# Tuning an antibody Fv against a minor capsid protein

Our target was a minor capsid protein from a bacterial source, possibly a single domain of it: MAKPMRRSLLIHTVEYLEYKGEDDSWGGSDNYAEPVKLERVRIEPKKTFVSNGNGDSVVMQTLLFHDAVHSTPITFKEKSKVIFNGKEMTVSKVSDFYDRSRLHHVEVALV

Our starting binder was this antibody Fv: VH: QVQLQQSGAELVKPGASVKLSCKASGYTFTVSLMNWVRQRPEQGLEWIGWIDPYNGDTQYNEKFKGKATLTTDTSSSTAYMQLSRLTSEDSAVYFCARYEATPGFAYWGQGTLVTVSA VL: DIVMTQSPATLSVTPGDRVSLSCRASQSIRYFLHWYQQKSHESPRLLIKYRKTLESGIPSRFSGSGSGSDFTLSINSVEPEDVGVYYCQNSINQRSTFGAGTKLELK

Backbone model:
């Protein structure tokens, strides 16, 4: 089993509001679950090279790192909200990283 | 275990400046915004602004721009607020308050009384 | 800035009463509404965050409701220890504004 991310790097706490979809019968108001606290995660800005039809560009993204061993257990869903220091961001991509057959950590792109 | 310990009461003359402190313990100082709130005698709460100890970014209530200046010293886990050109309208209790993960202020300092008197 | 309007300004109650405190925002703040209790000579205490989520350690007689621009704090059966001033707070876009408060007093 590969080593978990070091706990000393997992210093952030966020709130996560799961996207419940548009087919929820509650008309027009919140389409999100109640906030849950996620402890022992890591928030980082990251330069990302993005290729498109006209060439590469550089974008600044916020990434959330979630360790399968140390972080509050959760399954991330695209379009969900993450709140950090009062800033609300949207989950744009969820990338699972495995060590052989076991989930090692998750990287969550936030916009 | 999170504690916000504020500096002691201040008695100052009109036109002076004062620098208030808020020492944080029980958490990693740089992971949360530090907010400041004013409460004048027998009046409500007024948000002054916040500072991000990680990078020094600030946001101020427009009412307090030019009046309040927020800084931090990460080596001592201390947030500071300097109040300039004090008048009697600035006599108040000043609180520091911290987010945990959300804008709800779960942790508050005990408040610092500032009295501006001729 | 978003203006938060609380009513009534003062509410005189008898222990056991059910009470409701109103908070209205000048424009939608979605779920970014929080409630505080402040007792005499104390720092404010967070009661409810995100309009209805009860903070740890807060008695279940407190509840919150509403969304968008109209919010209510309810105390199902007032206790003498509930005397104090209650503030609502908007926090949308990392900017805070407080209502003027509702003073809850006995008799």
């Amino acid at each position: 089993m590969a080593k978990p991310m070091r706990r000393s790097l997992l210093i952030h706490t966020v709130e996560y509001l799961e996207y419940k979809g548009e087919d929820d019968s509650w008309g027009g108001s919140d389409n999100y679950a109640e906030p849950v606290k996620l402890e022992r995660v890591r928030i980082e800005p990251k330069k990302t090279f993005v290729s498109n039809g006209n060439g590469d560009s550089v974008v600044m993204q916020t990434l959330l790192f979630h360790d399968a061993v140390h972080s509050t257990p959760i399954t991330f869903k695209e379009k969900s909200k993450v709140i950090f220091n009062g800033k609300e961001m949207t989950v744009s991509k969820v990338s699972d990283f495995y060590d052989r057959s076991r989930l090692h950590h998750v990287e969550v792109a936030l916009v | 275990q999170v504690q916000l310990q504020q500096s002691g009461a201040e008695l100052v003359k009109p036109g002076a400046s004062v620098k208030l402190s808020c020492k944080a313990s029980g958490y990693t100082f740089t992971v949360s915004l530090m907010n400041w709130v004013r409460q004048r005698p027998e009046q409500g709460l007024e948000w002054i602004g916040w500072i991000d100890p990680y990078n020094g970014d600030t946001q101020y209530n427009e009412k307090f721009k030019g009046k309040a200046t927020l800084t931090t010293d990460t080596s001592s886990s201390t947030a500071y607020m300097q109040l300039s050109r004090l008048t009697s309208e600035d006599s108040a209790v000043y609180f520091c308050a911290r987010y945990e993960a959300t804008p709800g202020f779960a942790y508050w300092g005990q408040g610092t009384l500032v009295t501006v008197s001729a | 800035d978003i203006v938060m309007t609380q009513s009534p300004a003062t509410l005189s109650v008898t222990p056991g009463d059910r009470v409701s405190l109103s908070c209205r925002a000048s424009q939608s703040i979605r779920y970014f509404l929080h409630w505080y209790q402040q007792k005499s000579h104390e720092s404010p205490r967070l009661l409810i965050k995100y309009r209805k989520t009860l903070e740890s350690g807060i008695p279940s007689r407190f509840s919150g409701s509403g969304s968008g621009s109209d919010f209510t704090l309810s105390i199902n059966s007032v206790e003498p220890e509930d005397v104090g001033v209650y503030y609502c707070q908007n926090s949308i876009n990392q900017r805070s504004t407080f209502g003027a408060g509702t003073k809850l007093e006995l008799k």

The site combined target strands, carrying E15, K37, I83 and E88, with loops carrying I11, E34, P35, N85 and G86. Numbering runs sequentially along each chain.

Every structure and every gain, loss or tie here was computed, not measured. Each variant was built on the best design so far, the reference, and compared with it.

## Light K49->N

Light K49->N — predicted call: no difference. This framework lysine had formed a salt bridge with target E15, whereas asparagine found no steady partner. Heavy T102 picked up a hydrogen bond to E15, which may have compensated. The lysine stayed.

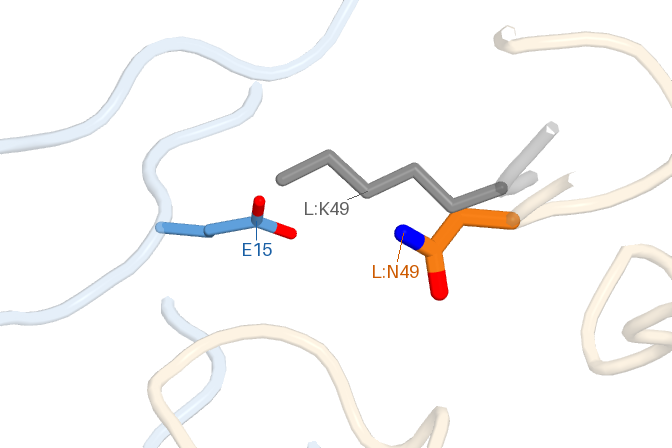
Light K49->N beside target E15, with the old side chain in gray, the new one in orange and the target in blue. Each close-up shows one of several predicted models, with close polar atoms joined by dashes; some don't hold up in repeat predictions, and the text doesn't count them.

## Heavy A101->E

The heavy A101->E variant's predicted affinity probably sank below the reference. Both side chains rested against target T13 from CDR-H3, but with glutamate, the salt bridge from light K49 to target E15 disappeared. An extra negative charge near E15 was plausibly unwelcome.

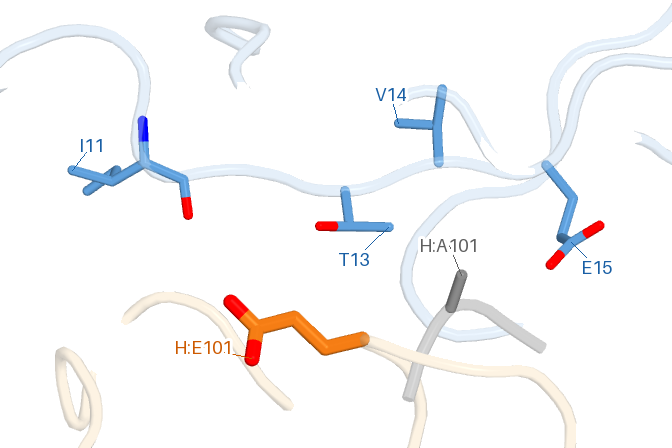
Heavy A101->E with target I11, T13, V14 and E15.

## Light R51->F

The next change was light R51->F, and the modelled hold on the target tightened. In CDR-L2, arginine's salt bridge to target D30 gave way to a phenylalanine with no lasting contact.

Elsewhere, heavy A101 gained a backbone hydrogen bond with target G86, and heavy T102 a hydrogen bond to target E15. The benefit may therefore have been indirect. This variant became the reference.

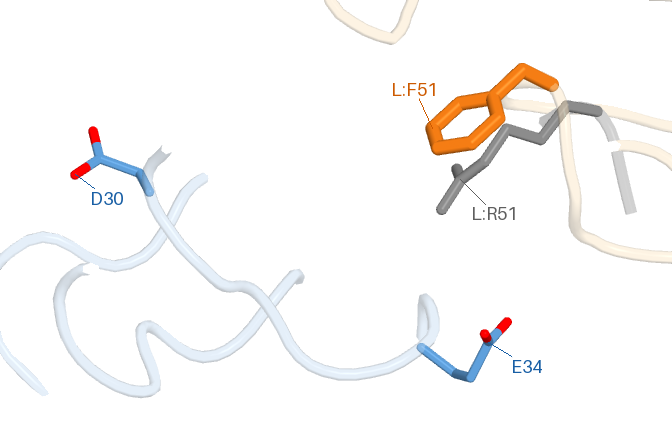
Light R51->F with target D30 and E34.

## Light Y50->N

Light Y50->N — predicted call: far worse. This CDR-L2 tyrosine had hydrogen-bonded to target E15 while lying against E15, P35 and I83. With asparagine, the complex could not be modelled reliably. A short polar side chain presumably lacked both the reach and the nonpolar surface for that job.

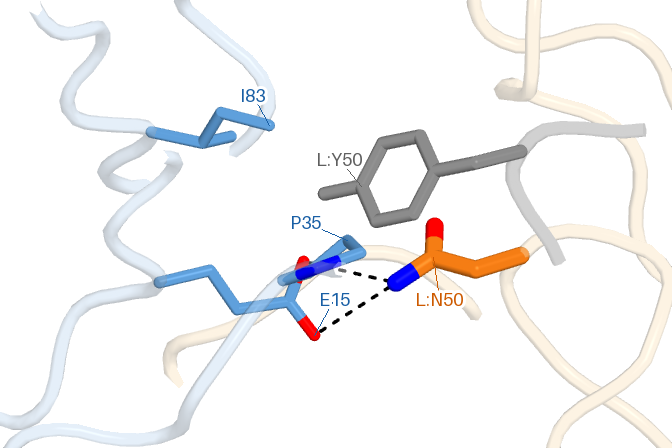
Light Y50->N with target E15, P35 and I83.

## Light Y50->P

With light Y50->P, computed affinity probably fell below the reference. Proline kept none of the tyrosine's contacts, and neighbouring light K49 lost its salt bridge to target E15. Heavy P103 and light Y31 gained contact with target I83, but that apparently could not replace the aromatic ring and its hydroxyl.

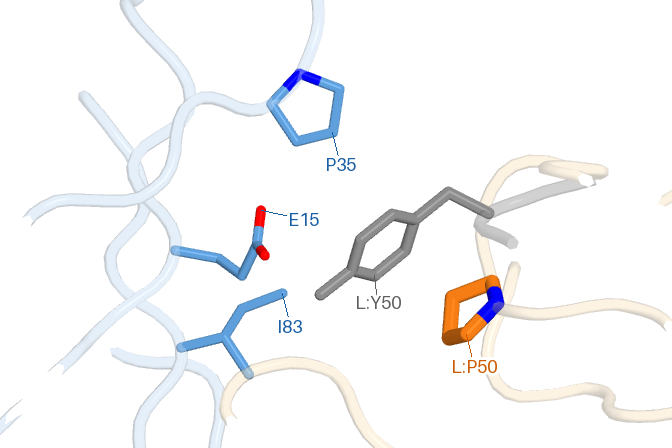
Light Y50->P with target E15, P35 and I83.

## Heavy V31->L

For heavy V31->L, the predicted hold was neither tighter nor looser. In CDR-H1, valine had touched target I11 and H12, with its backbone hydrogen-bonded to N85. Leucine let go of H12 but kept the rest, suggesting that either aliphatic side chain would serve. Valine remained.

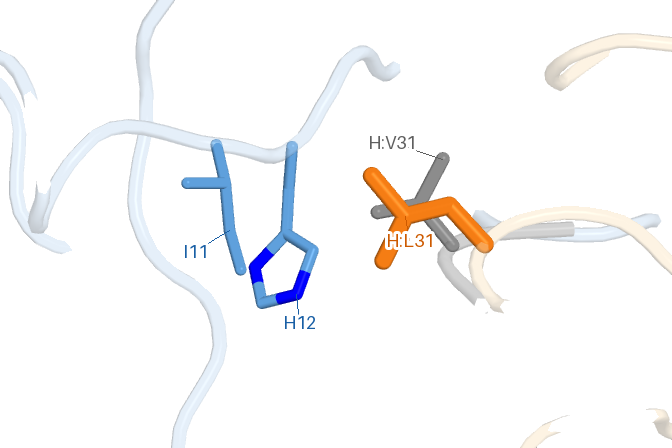
Heavy V31->L with target I11 and H12.

## Light S96->T

Light S96->T — computed call: no difference. Neither residue at this CDR-L3 position made steady contact with the target, so the added methyl group presumably had little to act on. Serine was retained.

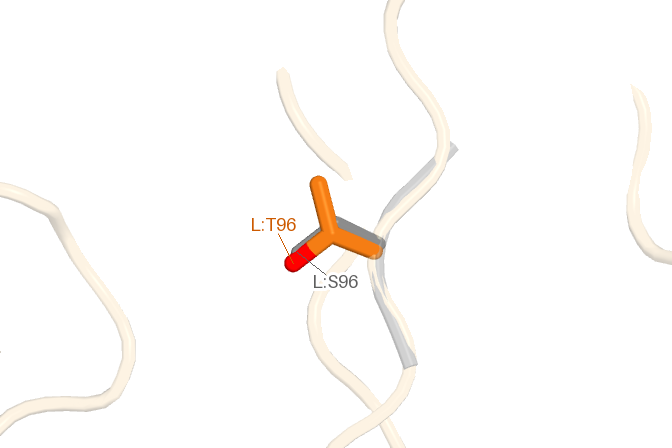
Light S96->T, with no target residue close enough to be drawn.

## Heavy E100->K

The heavy E100->K variant's expected affinity dropped far below the reference. The CDR-H3 glutamate had formed a salt bridge with target K37, and with lysine no trustworthy binding arrangement emerged. The likely reason was that reversing the charge turned attraction into repulsion.

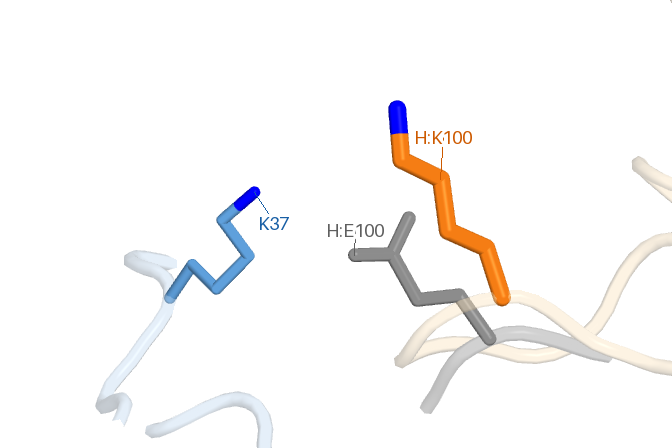
Heavy E100->K with target K37.

## Heavy Y99->W + light Y31->V

Next came heavy Y99->W + light Y31->V, and the predicted hold was far looser. Heavy Y99, in CDR-H3, had lain against target N85 and G86. Light Y31, in CDR-L1, had touched target L17 and hydrogen-bonded to E88.

The variant gave no dependable model of the complex. Tryptophan may have crowded the target loop, and valine had no hydroxyl to offer E88, but the blame could not be assigned to either change.

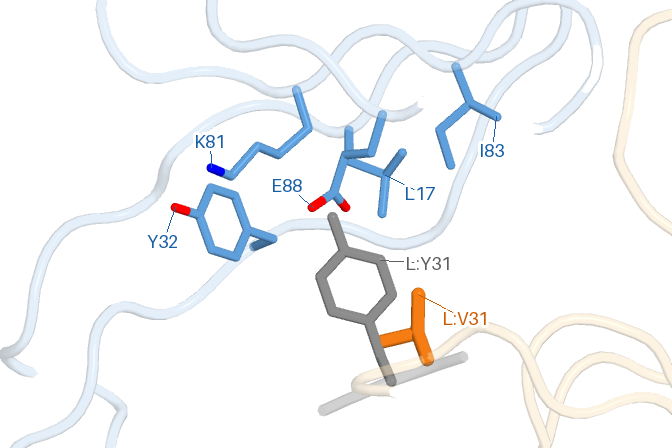
Light Y31->V with target L17, Y32, K81, I83 and E88.

## Heavy T102->G

Heavy T102->G — predicted call: better. Threonine had hydrogen-bonded to target E15 from CDR-H3, while glycine only grazed E15, I83 and G86.

Around it, heavy S32 gained a hydrogen bond to target N85, heavy P103 met target I83, and light Y50 reached target L17, although some contacts with G86 were lost. Removing the side chain may have let the loop settle more comfortably. This variant became the reference.

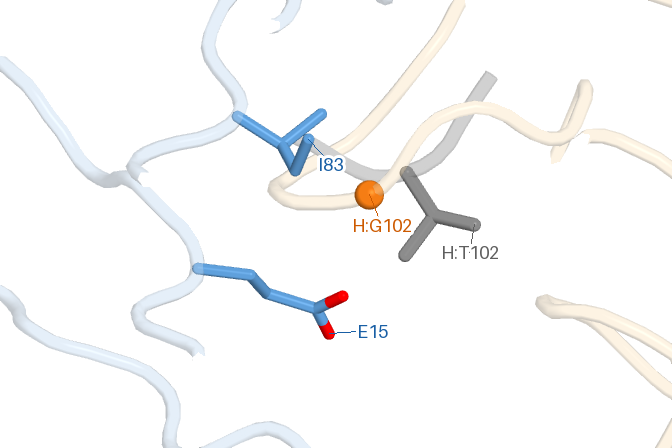
Heavy T102->G with target E15 and I83.

## Heavy G102->L + light Y31->H

With heavy G102->L + light Y31->H, modelled affinity probably sank below the reference. Leucine pressed against target E15 and P35, where glycine had made little contact. Histidine lost the tyrosine's contacts with target L17 and D30 and its hydrogen bond to E88.

Light K49 and Y50 also lost their bonds to target E15. Leucine may have displaced them, though the histidine could equally have caused the decline.

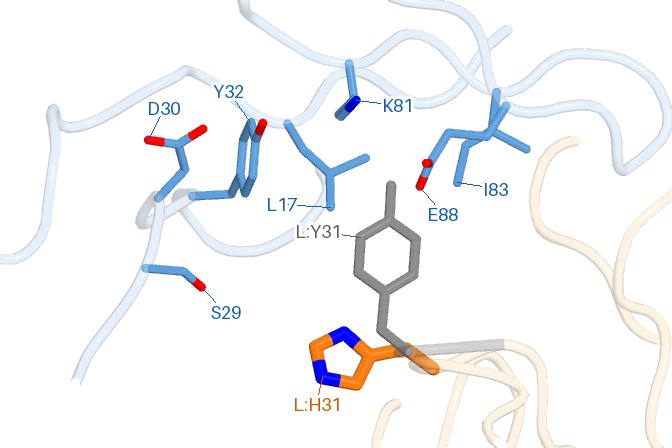
Light Y31->H with target L17, S29, D30, Y32, K81, I83 and E88.

## Heavy A101->P

The change heavy A101->P loosened the predicted hold. Proline touched target T13, V14, E15 and K37, just as alanine did in the reference, and only the contact between heavy P103 and target I83 vanished. The contacts explained little, but proline's rigid backbone and missing amide hydrogen may have suited this loop poorly.

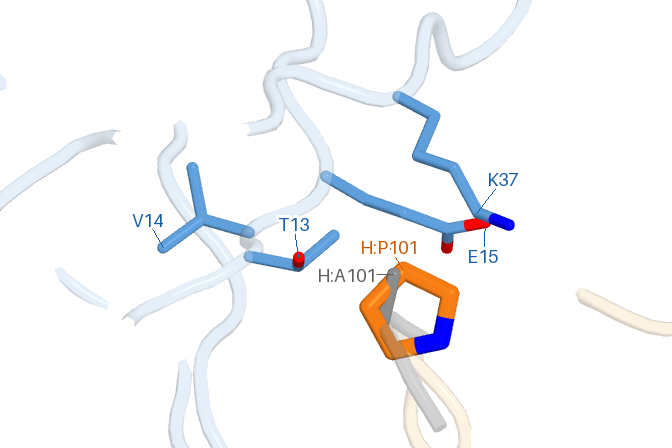
Heavy A101->P with target T13, V14, E15 and K37.

## Heavy A101->G + heavy P103->S

Heavy A101->G + heavy P103->S — computed call: better. Glycine traded alanine's contacts for a backbone-to-backbone hydrogen bond with target E15. Serine merely brushed target E15, I83 and G86, where proline had rested on I83.

Between them, heavy G102 gained a backbone hydrogen bond with target G86, and light F32 picked up target I83. A more flexible CDR-H3 seemed able to pair its main chain with the target's, though neither change could be credited alone. Both were carried forward.

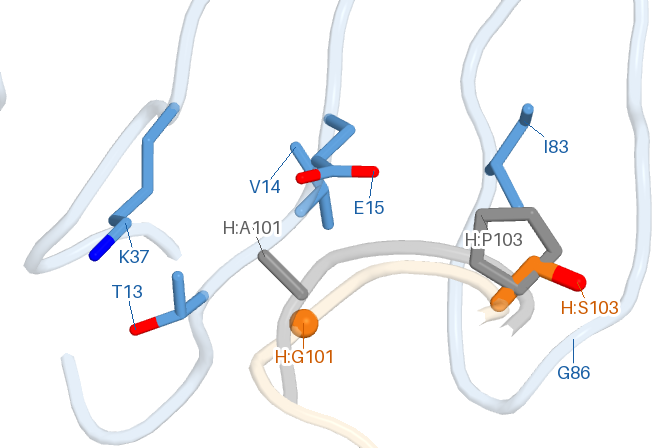
Heavy A101->G + heavy P103->S with target T13, V14, E15, K37, I83 and G86.

## Heavy V31->K

The heavy V31->K variant's predicted affinity probably fell below the reference. Lysine kept the backbone hydrogen bond to target N85 but lost both I11 and H12. Since leucine had lost H12 without apparent cost, the nonpolar contact with I11 was probably what mattered.

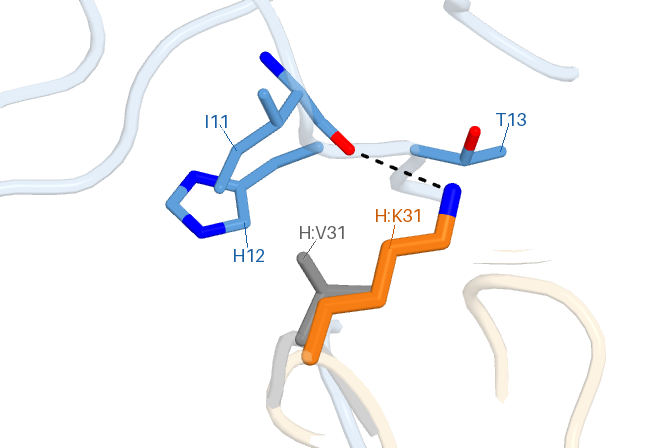
Heavy V31->K with target I11, H12 and T13.

## Light Y50->W

With light Y50->W, the modelled hold was far looser. Tryptophan still hydrogen-bonded to target E15 and touched P35 and I83, but no longer lay against E15.

Heavy G101 switched its backbone bond from target E15 to N85, light F32 lost target I83, and light K52 lost its salt bridge to target E34. The larger ring may have shifted the whole fit.

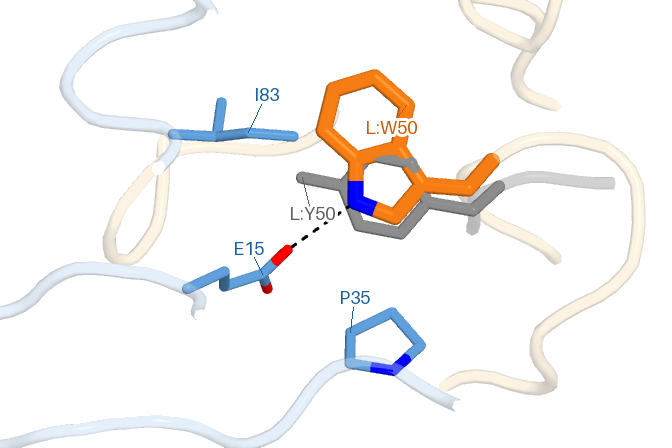
Light Y50->W with target E15, P35 and I83.

## The resulting design

The best design combined light R51->F with heavy A101->G + T102->G + P103->S. It was predicted to bind far better than the start, with a confidently modelled interface.

Here is its sequence: VH: QVQLQQSGAELVKPGASVKLSCKASGYTFTVSLMNWVRQRPEQGLEWIGWIDPYNGDTQYNEKFKGKATLTTDTSSSTAYMQLSRLTSEDSAVYFCARYEGGSGFAYWGQGTLVTVSA VL: DIVMTQSPATLSVTPGDRVSLSCRASQSIRYFLHWYQQKSHESPRLLIKYFKTLESGIPSRFSGSGSGSDFTLSINSVEPEDVGVYYCQNSINQRSTFGAGTKLELK

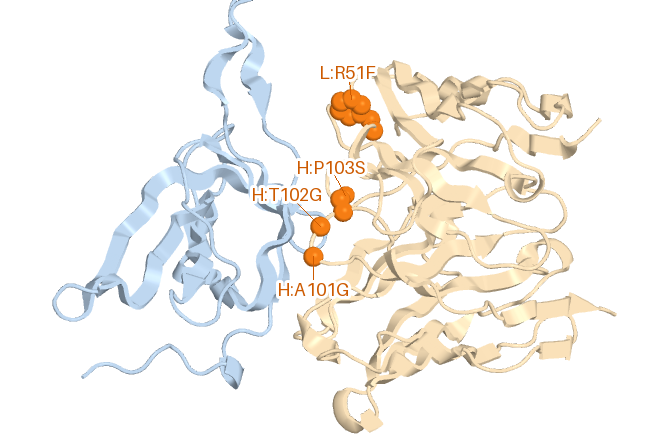
The whole final complex, with the target in pale blue, the binder in pale orange and the side chains that differ from the start as orange spheres.

## What this target wants

The predictions favored tyrosine at light 50, spanning target E15, P35 and I83, and an acidic residue at heavy 100, facing target K37. They also favored small, flexible residues at heavy 101 to 103, where the backbone bonded to target E15 and G86. Heavy 31 suited an aliphatic side chain against target I11.

The tyrosines at heavy 99 and light 31 looked worth keeping, although neither was changed alone. Salt bridges were not all equal: the one from light 49 appeared dispensable, and light 51 did better with phenylalanine despite losing its own.

The predictions argued against lysine at heavy 31 or 100, glutamate or proline at heavy 101, and asparagine, proline or tryptophan at light 50.